The target was a putative anthocyanidin 3-O-glucoside 2''-O-glucosyltransferase from fabids.

Target sequence: MSDQTPHIALYTWFAMGHLTAYLHISNKLAERGHKISFLPLKTQSKLQHYNLHPHLITFIPLDVPRVDGLPLGTETTADIPLSLGSLLATAMDLTRPQIEQYLLKLKPDFVFFDFSNWLPDLLRQLGN

Starting minibinder sequence: MMTTREMQRLAMDIARASGKLRVLGVSRITDDGVRIILYDPSLEGDPDAVYVLNIVVRHPDPN

Folding the sequences together gives this model.
């Protein structure tokens, strides 16, 4: 039992600015002894260089689902023009089955997130 | 076990300690969640300069 140092999962909008900010927060949480499950994207390997606590921060990369009109291989807002942002938002919503599987396995005490308004309802469903 | 309020305080302390991010606001989103709005002044004018950090607690067993 590790009730004194909560396990935290972090899941943010698919923008490099958001990913780097959440990783920075993850490093600060790990400094305090927290176990971290950080959910980036598969091609963002440079983020591993900024993981200062690899024994506490586990990267769990997400697969971006295919969405009609979204170029193949798109992972972040940097990969597309602003006009396609809603398709990337749709792709992020479609990661919900991946998130569900990870939350069932990892059972974090807290989830830090942006964008995905369905996440609180999912956590309530899984807690039953 | 850490409460939602304690986690909110920790997240605010971490954001302030970073030296980069400014806390713009804090609100509750549910009985089990809070929202913290953060700003990176080095990115003024960038749509990514404002961050939302939503914190939700997984409901623990009462015992």
């Amino acid at each position: 039992m590790s009730d004194q140092t909560p396990h935290i999962a972090l899941y943010t909008w698919f923008a490099m600015g958001h990913l780097t900010a959440y990783l920075h927060i993850s490093n600060k949480l790990a400094e305090r002894g927290h176990k971290i499950s950080f959910l980036p994207l598969k091609t963002q390997s440079k983020l591993q260089h900024y993981n200062l606590h690899p024994h506490l921060i586990t990267f769990i990369p997400l697969d971006v689902p295919r969405v009609d009109g979204l170029p193949l291989g798109t992972e972040t807002t940097a990969d597309i023009p602003l006009s396609l942002g809603s398709l990337l938002a749709t792709a992020m919503d479609l990661t919900r089955p991946q998130i569900e599987q990870y939350l069932l396995k990892l059972k974090p005490d807290f989830v830090f997130f942006d964008f995905s308004n369905w996440l609180p309802d999912l956590l309530r469903q899984l807690g039953n | 076990m850490m409460t939602t309020r304690e986690m909110q305080r920790l997240a605010m302390d971490i954001a302030r300690a970073s030296g980069k991010l400014r806390v713009l606001g804090v609100s509750r989103i549910t009985d089990d969640g809070v929202r913290i709005i953060l700003y990176d002044p080095s990115l003024e004018g960038d749509p990514d300069a404002v961050y939302v950090l939503n914190i939700v607690v997984r409901h623990p067993d009462p015992n």

All structures and binding effects described here were computed, and none was measured.

## Candidate 1: I55K

The I55K mutation ranked far lower than the starting design, which remained the current lead. Ile55, on the binder's third strand, had packed against target Phe112, whereas the lysine variant could not be placed reliably on the target. Burying a charge against an aromatic surface was probably costly.

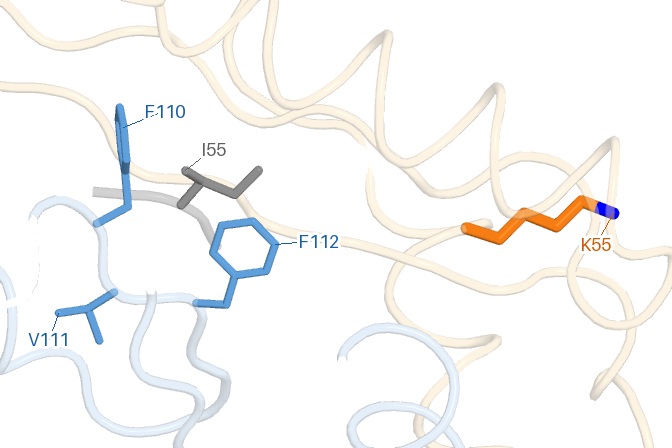
I55K overlaid on the starting pose near target Phe110, Val111 and Phe112, with the old side chain gray, the new one orange and target residues blue. These views use one predicted model apiece and draw its polar contacts as dashes; the text goes by what most predictions agree on, which may be fewer bonds.

## Candidate 2: I55Q

With I55Q, predicted binding was reduced, and isoleucine was kept. Again, no dependable binding arrangement emerged. Glutamine is polar but neutral, so charge alone could not explain both results; the surface around target Phe112 appeared to need a nonpolar partner.

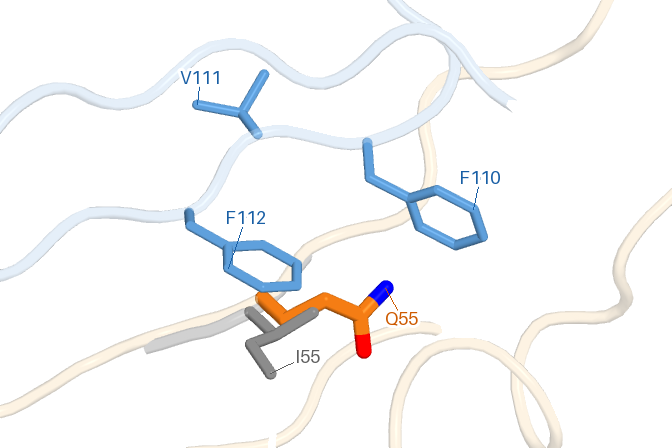
I55Q beside target Phe110, Val111 and Phe112.

## Candidate 3: V57R

V57R, farther along the same strand, was strongly favored by the calculation and became the current lead. Arginine lay against target Phe110, as valine had. Elsewhere, binder Asp48 gained a backbone hydrogen bond to target His18, while binder Val52 lost one to target Tyr22 and binder Val56 left target Pro120. These shifts did not readily explain so large a gain. Arginine's long stem may have covered the ring while its charge complemented nearby target Asp109, although it formed no modelled salt bridge.

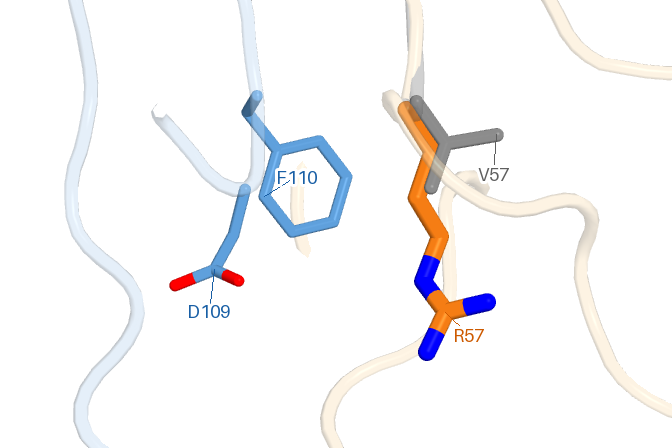
V57R with target Asp109 and Phe110.

## Candidate 4: V52P

Predicted binding was essentially unchanged by V52P, which was not retained. Val52, in the binder's third strand, had only grazed target Tyr22, Phe113 and Asp114; proline packed against target Asp114 and Phe115. Binder Asn54 traded a hydrogen bond to the target backbone at Phe113 for one at Asp114, and binder Tyr51 lost contact with target Ala21. The gains and losses may have cancelled.

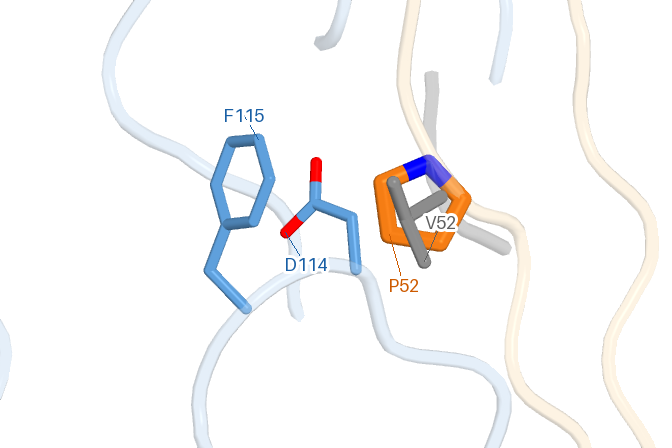
V52P next to target Asp114 and Phe115.

## Candidate 5: M1L

M1L, at the binder's amino terminus, ranked about level with the current lead and was set aside. Methionine had scarcely reached target Gln4, while leucine rested on target Pro6 and Asp109. Chain ends are often mobile, which could have limited the value of this added packing.

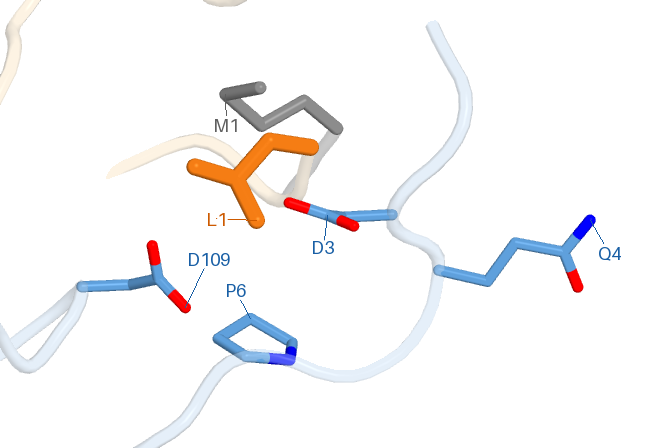
M1L among target Asp3, Gln4, Pro6 and Asp109.

## Candidate 6: R57L

The calculation strongly disfavored R57L, so arginine stayed. Leucine still touched target Phe110, but the lost contacts included those of binder Ala11 with target Phe112 and binder Arg58 with target Asp109. Valine and leucine both reached the ring yet ranked far below arginine, suggesting that length or positive charge mattered here beyond simple nonpolar contact.

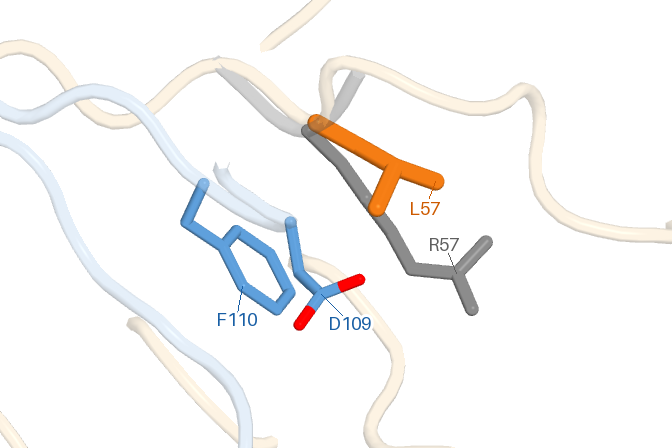
R57L with target Asp109 and Phe110.

## Candidate 7: Y51T

Y51T, in the third strand, ranked higher and was carried forward with V57R. Tyrosine had contacted target Gly17, His18, Ala21 and Tyr22 and hydrogen-bonded to the Gly17 backbone. Threonine kept all but the Gly17 interactions, while target His24 gained a hydrogen bond from binder Ser18 and packing from binder Lys20. Although some other contacts were lost, removing the bulky ring may have let the binder settle better against this target helix.

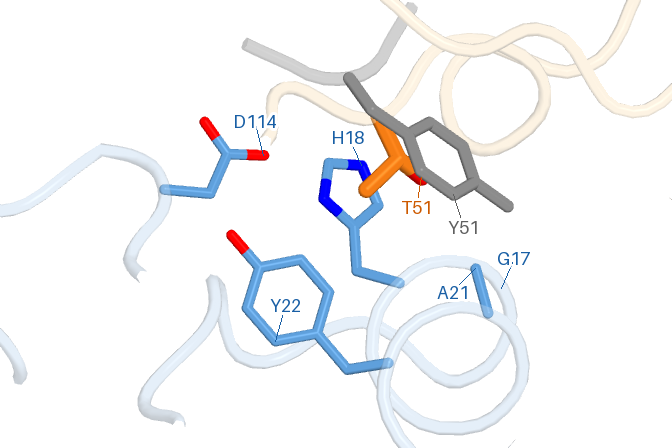
Y51T amid target Gly17, His18, Ala21, Tyr22 and Asp114.

## Candidate 8: V56S

V56S made no appreciable difference to the ranking, and valine was kept. Serine gave up valine's packing against target Phe113, Pro120 and Leu123 but preserved the main-chain hydrogen bond with target Val111. At this strand position, backbone pairing seemed to matter more than the side chain.

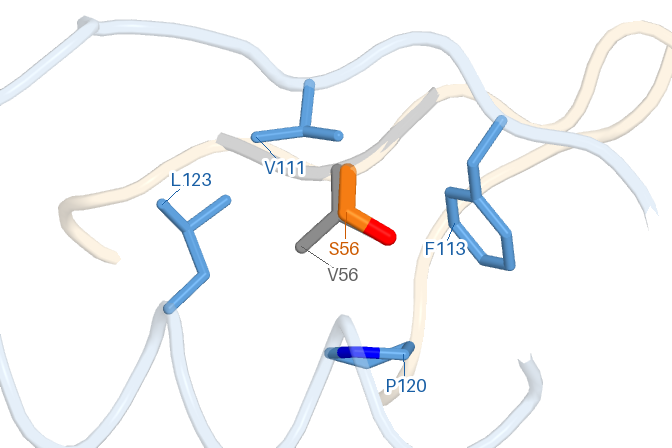
V56S near target Val111, Phe113, Pro120 and Leu123.

## Candidate 9: D31H

The loop mutation D31H left predicted binding about the same and was not adopted. Aspartate had formed a salt bridge with target Arg124, whereas histidine found no stable partner. The bridge apparently contributed little, as is common when water competes for surface charges.

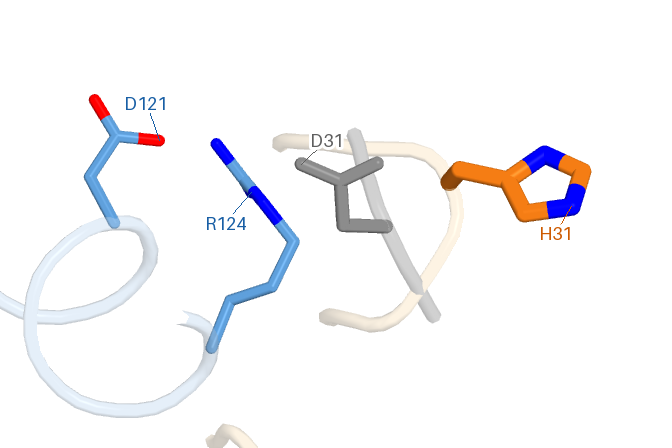
D31H with target Asp121 and Arg124.

## Candidate 10: I55M

I55M sharply reduced predicted binding, and the current lead stood. Isoleucine had touched both Phe110 and Phe112 of the target, but methionine reached only Phe112. Backbone hydrogen bonds from binder Val50 and Val52 to target His18 and Asp114, respectively, also disappeared. Together with the lysine and glutamine results, this suggested that the site required isoleucine's compact, branched, strand-favoring shape as well as its hydrophobicity.

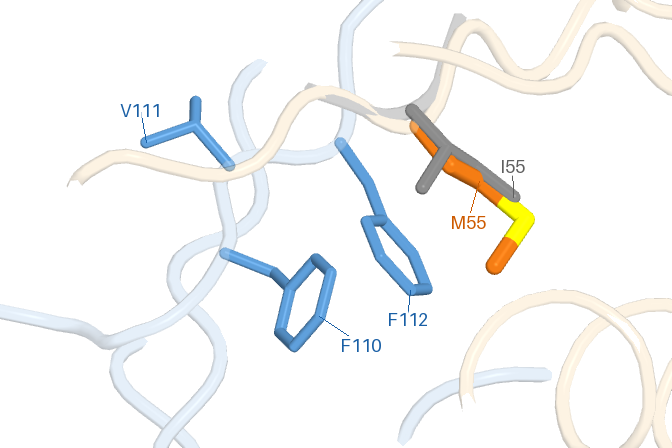
I55M beside target Phe110, Val111 and Phe112.

## Candidate 11: D48N

D48N, in the loop before the third strand, was neither favored nor disfavored, and aspartate remained. Asparagine maintained the contact with target His18 and touched target Ala15 in place of Gly17. The two side chains are similar in size, so the negative charge appeared dispensable.

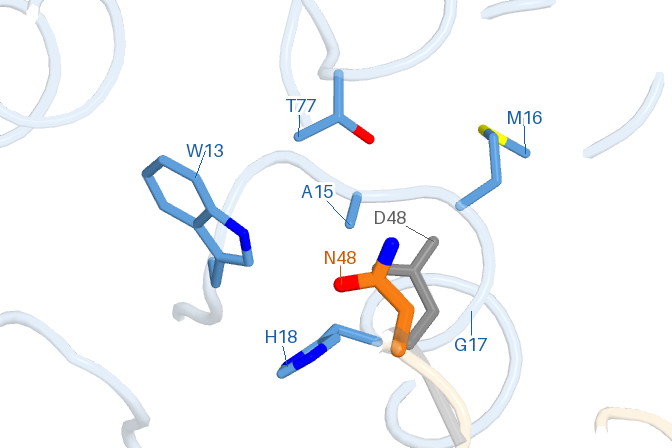
D48N near target Ala15, Gly17, His18 and their neighbors.

## Candidate 12: M2L

The M2L candidate ranked alongside the current lead without replacing it. Leucine preserved methionine's contact with target Pro6 and added one with target Phe110. As at the neighboring binder position, extra packing by the terminal loop brought no evident benefit.

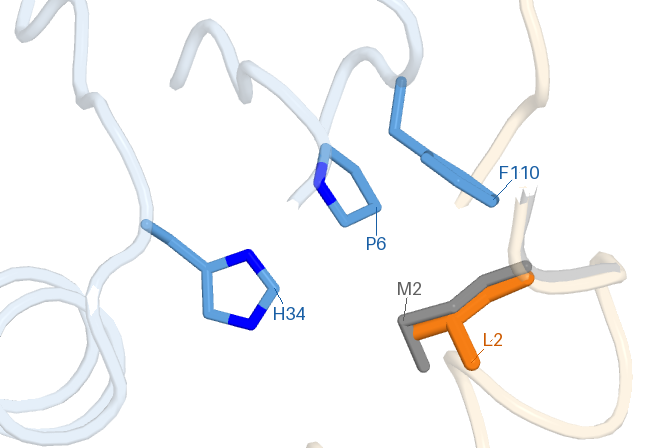
M2L with target Pro6, His34 and Phe110.

## Candidate 13: I14A

Predicted binding was improved by I14A, in the binder's first helix, and this candidate became the current lead. Isoleucine had leaned on target Lys28 and Leu29, while alanine touched only Leu29. Binder Ala11, Ala15 and Asp32 gained contacts with target Phe112, Ile25 and Pro120, respectively, though losses included the hydrogen bond from binder Ser18 to target His24. A smaller, helix-favoring side chain plausibly let the helix sit closer to the target's nonpolar surface.

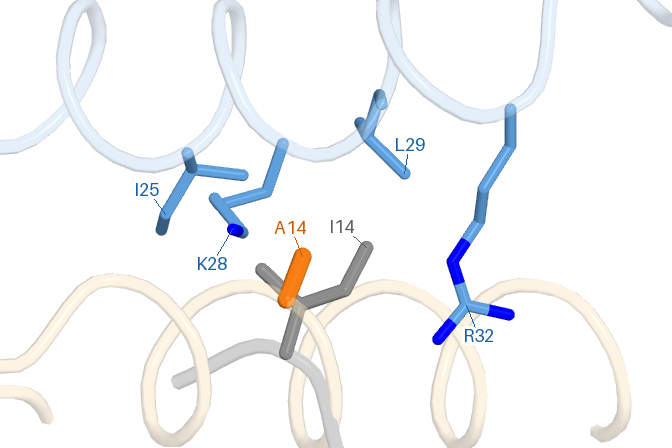
I14A facing target Ile25, Lys28, Leu29 and Arg32.

## Candidate 14: V52P

Applied to the new lead, V52P again ranked about the same and was not kept. Valine had made backbone hydrogen bonds to target Tyr22 and Asp114. Proline, which lacks an amide hydrogen, retained the first but only packed against Asp114. A new salt bridge between binder Arg58 and target Asp109 may have helped offset packing lost by binder Met7 and Leu10.

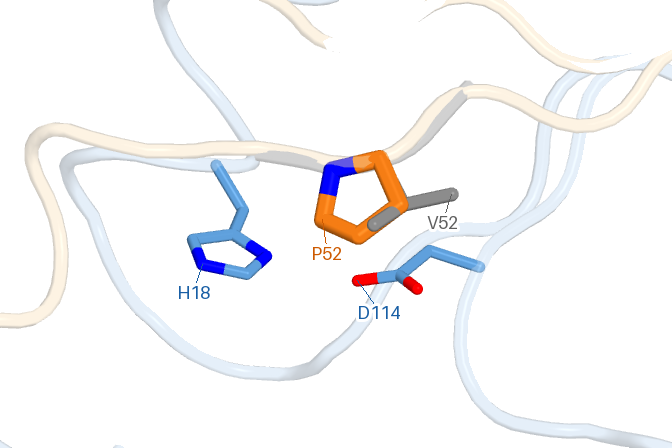
V52P near target His18 and Asp114.

## Candidate 15: L10A

With L10A, in the first helix, predicted binding was effectively unchanged, and leucine stayed. Leucine had packed against target Leu29, Arg32 and His34, whereas alanine merely brushed the first two. Either that packing was worth little or gains elsewhere compensated, among them a salt bridge from binder Arg58 to target Asp109.

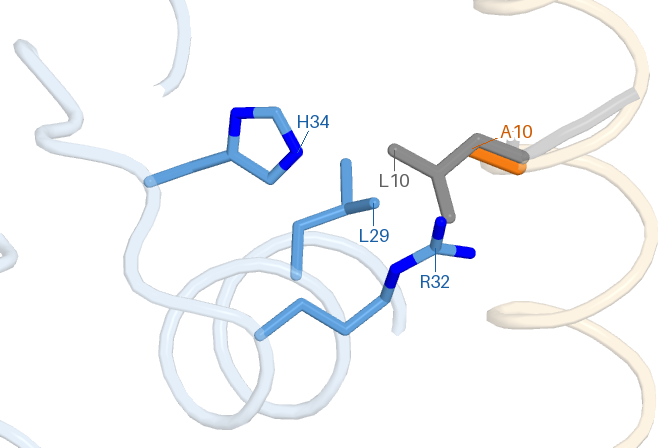
L10A opposite target Leu29, Arg32 and His34.

## Candidate 16: T51M

T51M ranked on a par with the current lead, which kept threonine. Methionine contacted the same target residues, His18, Ala21 and Tyr22, although binder Val50 and Val52 each lost a backbone hydrogen bond to the target. Because a long, flexible side chain was tolerated, tyrosine's earlier disadvantage more likely came from its rigid ring than from length alone.

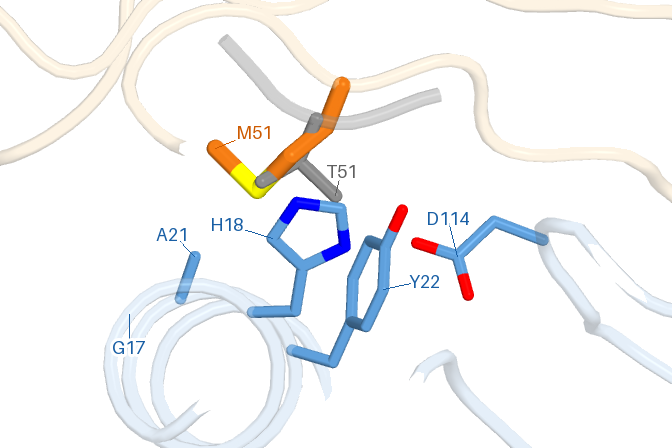
T51M amid target Gly17, His18, Ala21, Tyr22 and Asp114.

## Resulting design and target preferences

The best design overall combined V57R, Y51T and I14A. It ranked far higher than the starting design, and its interface was predicted with confidence.

Final sequence: MMTTREMQRLAMDAARASGKLRVLGVSRITDDGVRIILYDPSLEGDPDAVTVLNIVRRHPDPN

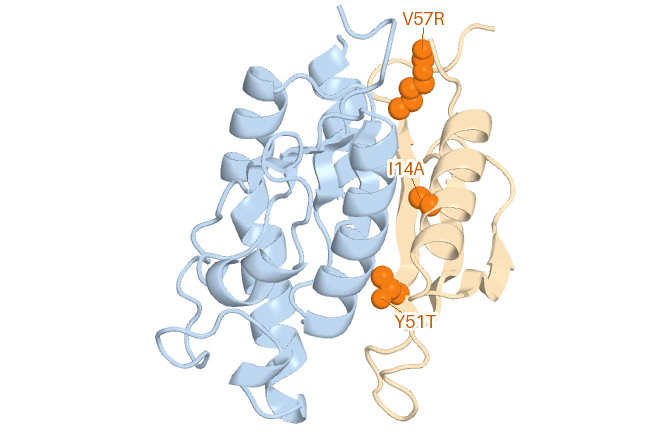
The whole final complex, with the target pale blue, the binder pale orange and the side chains changed by I14A, Y51T and V57R as orange spheres.

The predictions favored a binder whose third strand paired with a target strand, with binder Asn54, Val56 and Arg58 making main-chain hydrogen bonds to target Phe113, Val111 and Asp109. The most sensitive side chains tested faced the target's Phe110 and Phe112. There, the calculation preferred branched, nonpolar isoleucine at binder position 55 and long, positively charged arginine at 57. Binder Met7, Ala11 and Leu53 covered the same aromatic patch but were not varied.

Against the target helix spanning His18 to Leu29, less bulk was favored: alanine over isoleucine at binder position 14, and threonine over tyrosine at 51, where methionine served about equally well. The mutations tried at binder positions 1, 2, 10, 31, 48, 52 and 56 had little effect, even when they added packing or removed a salt bridge. By these predictions, the binder residues to avoid were lysine, glutamine or methionine at 55, valine or leucine at 57, tyrosine at 51 and isoleucine at 14.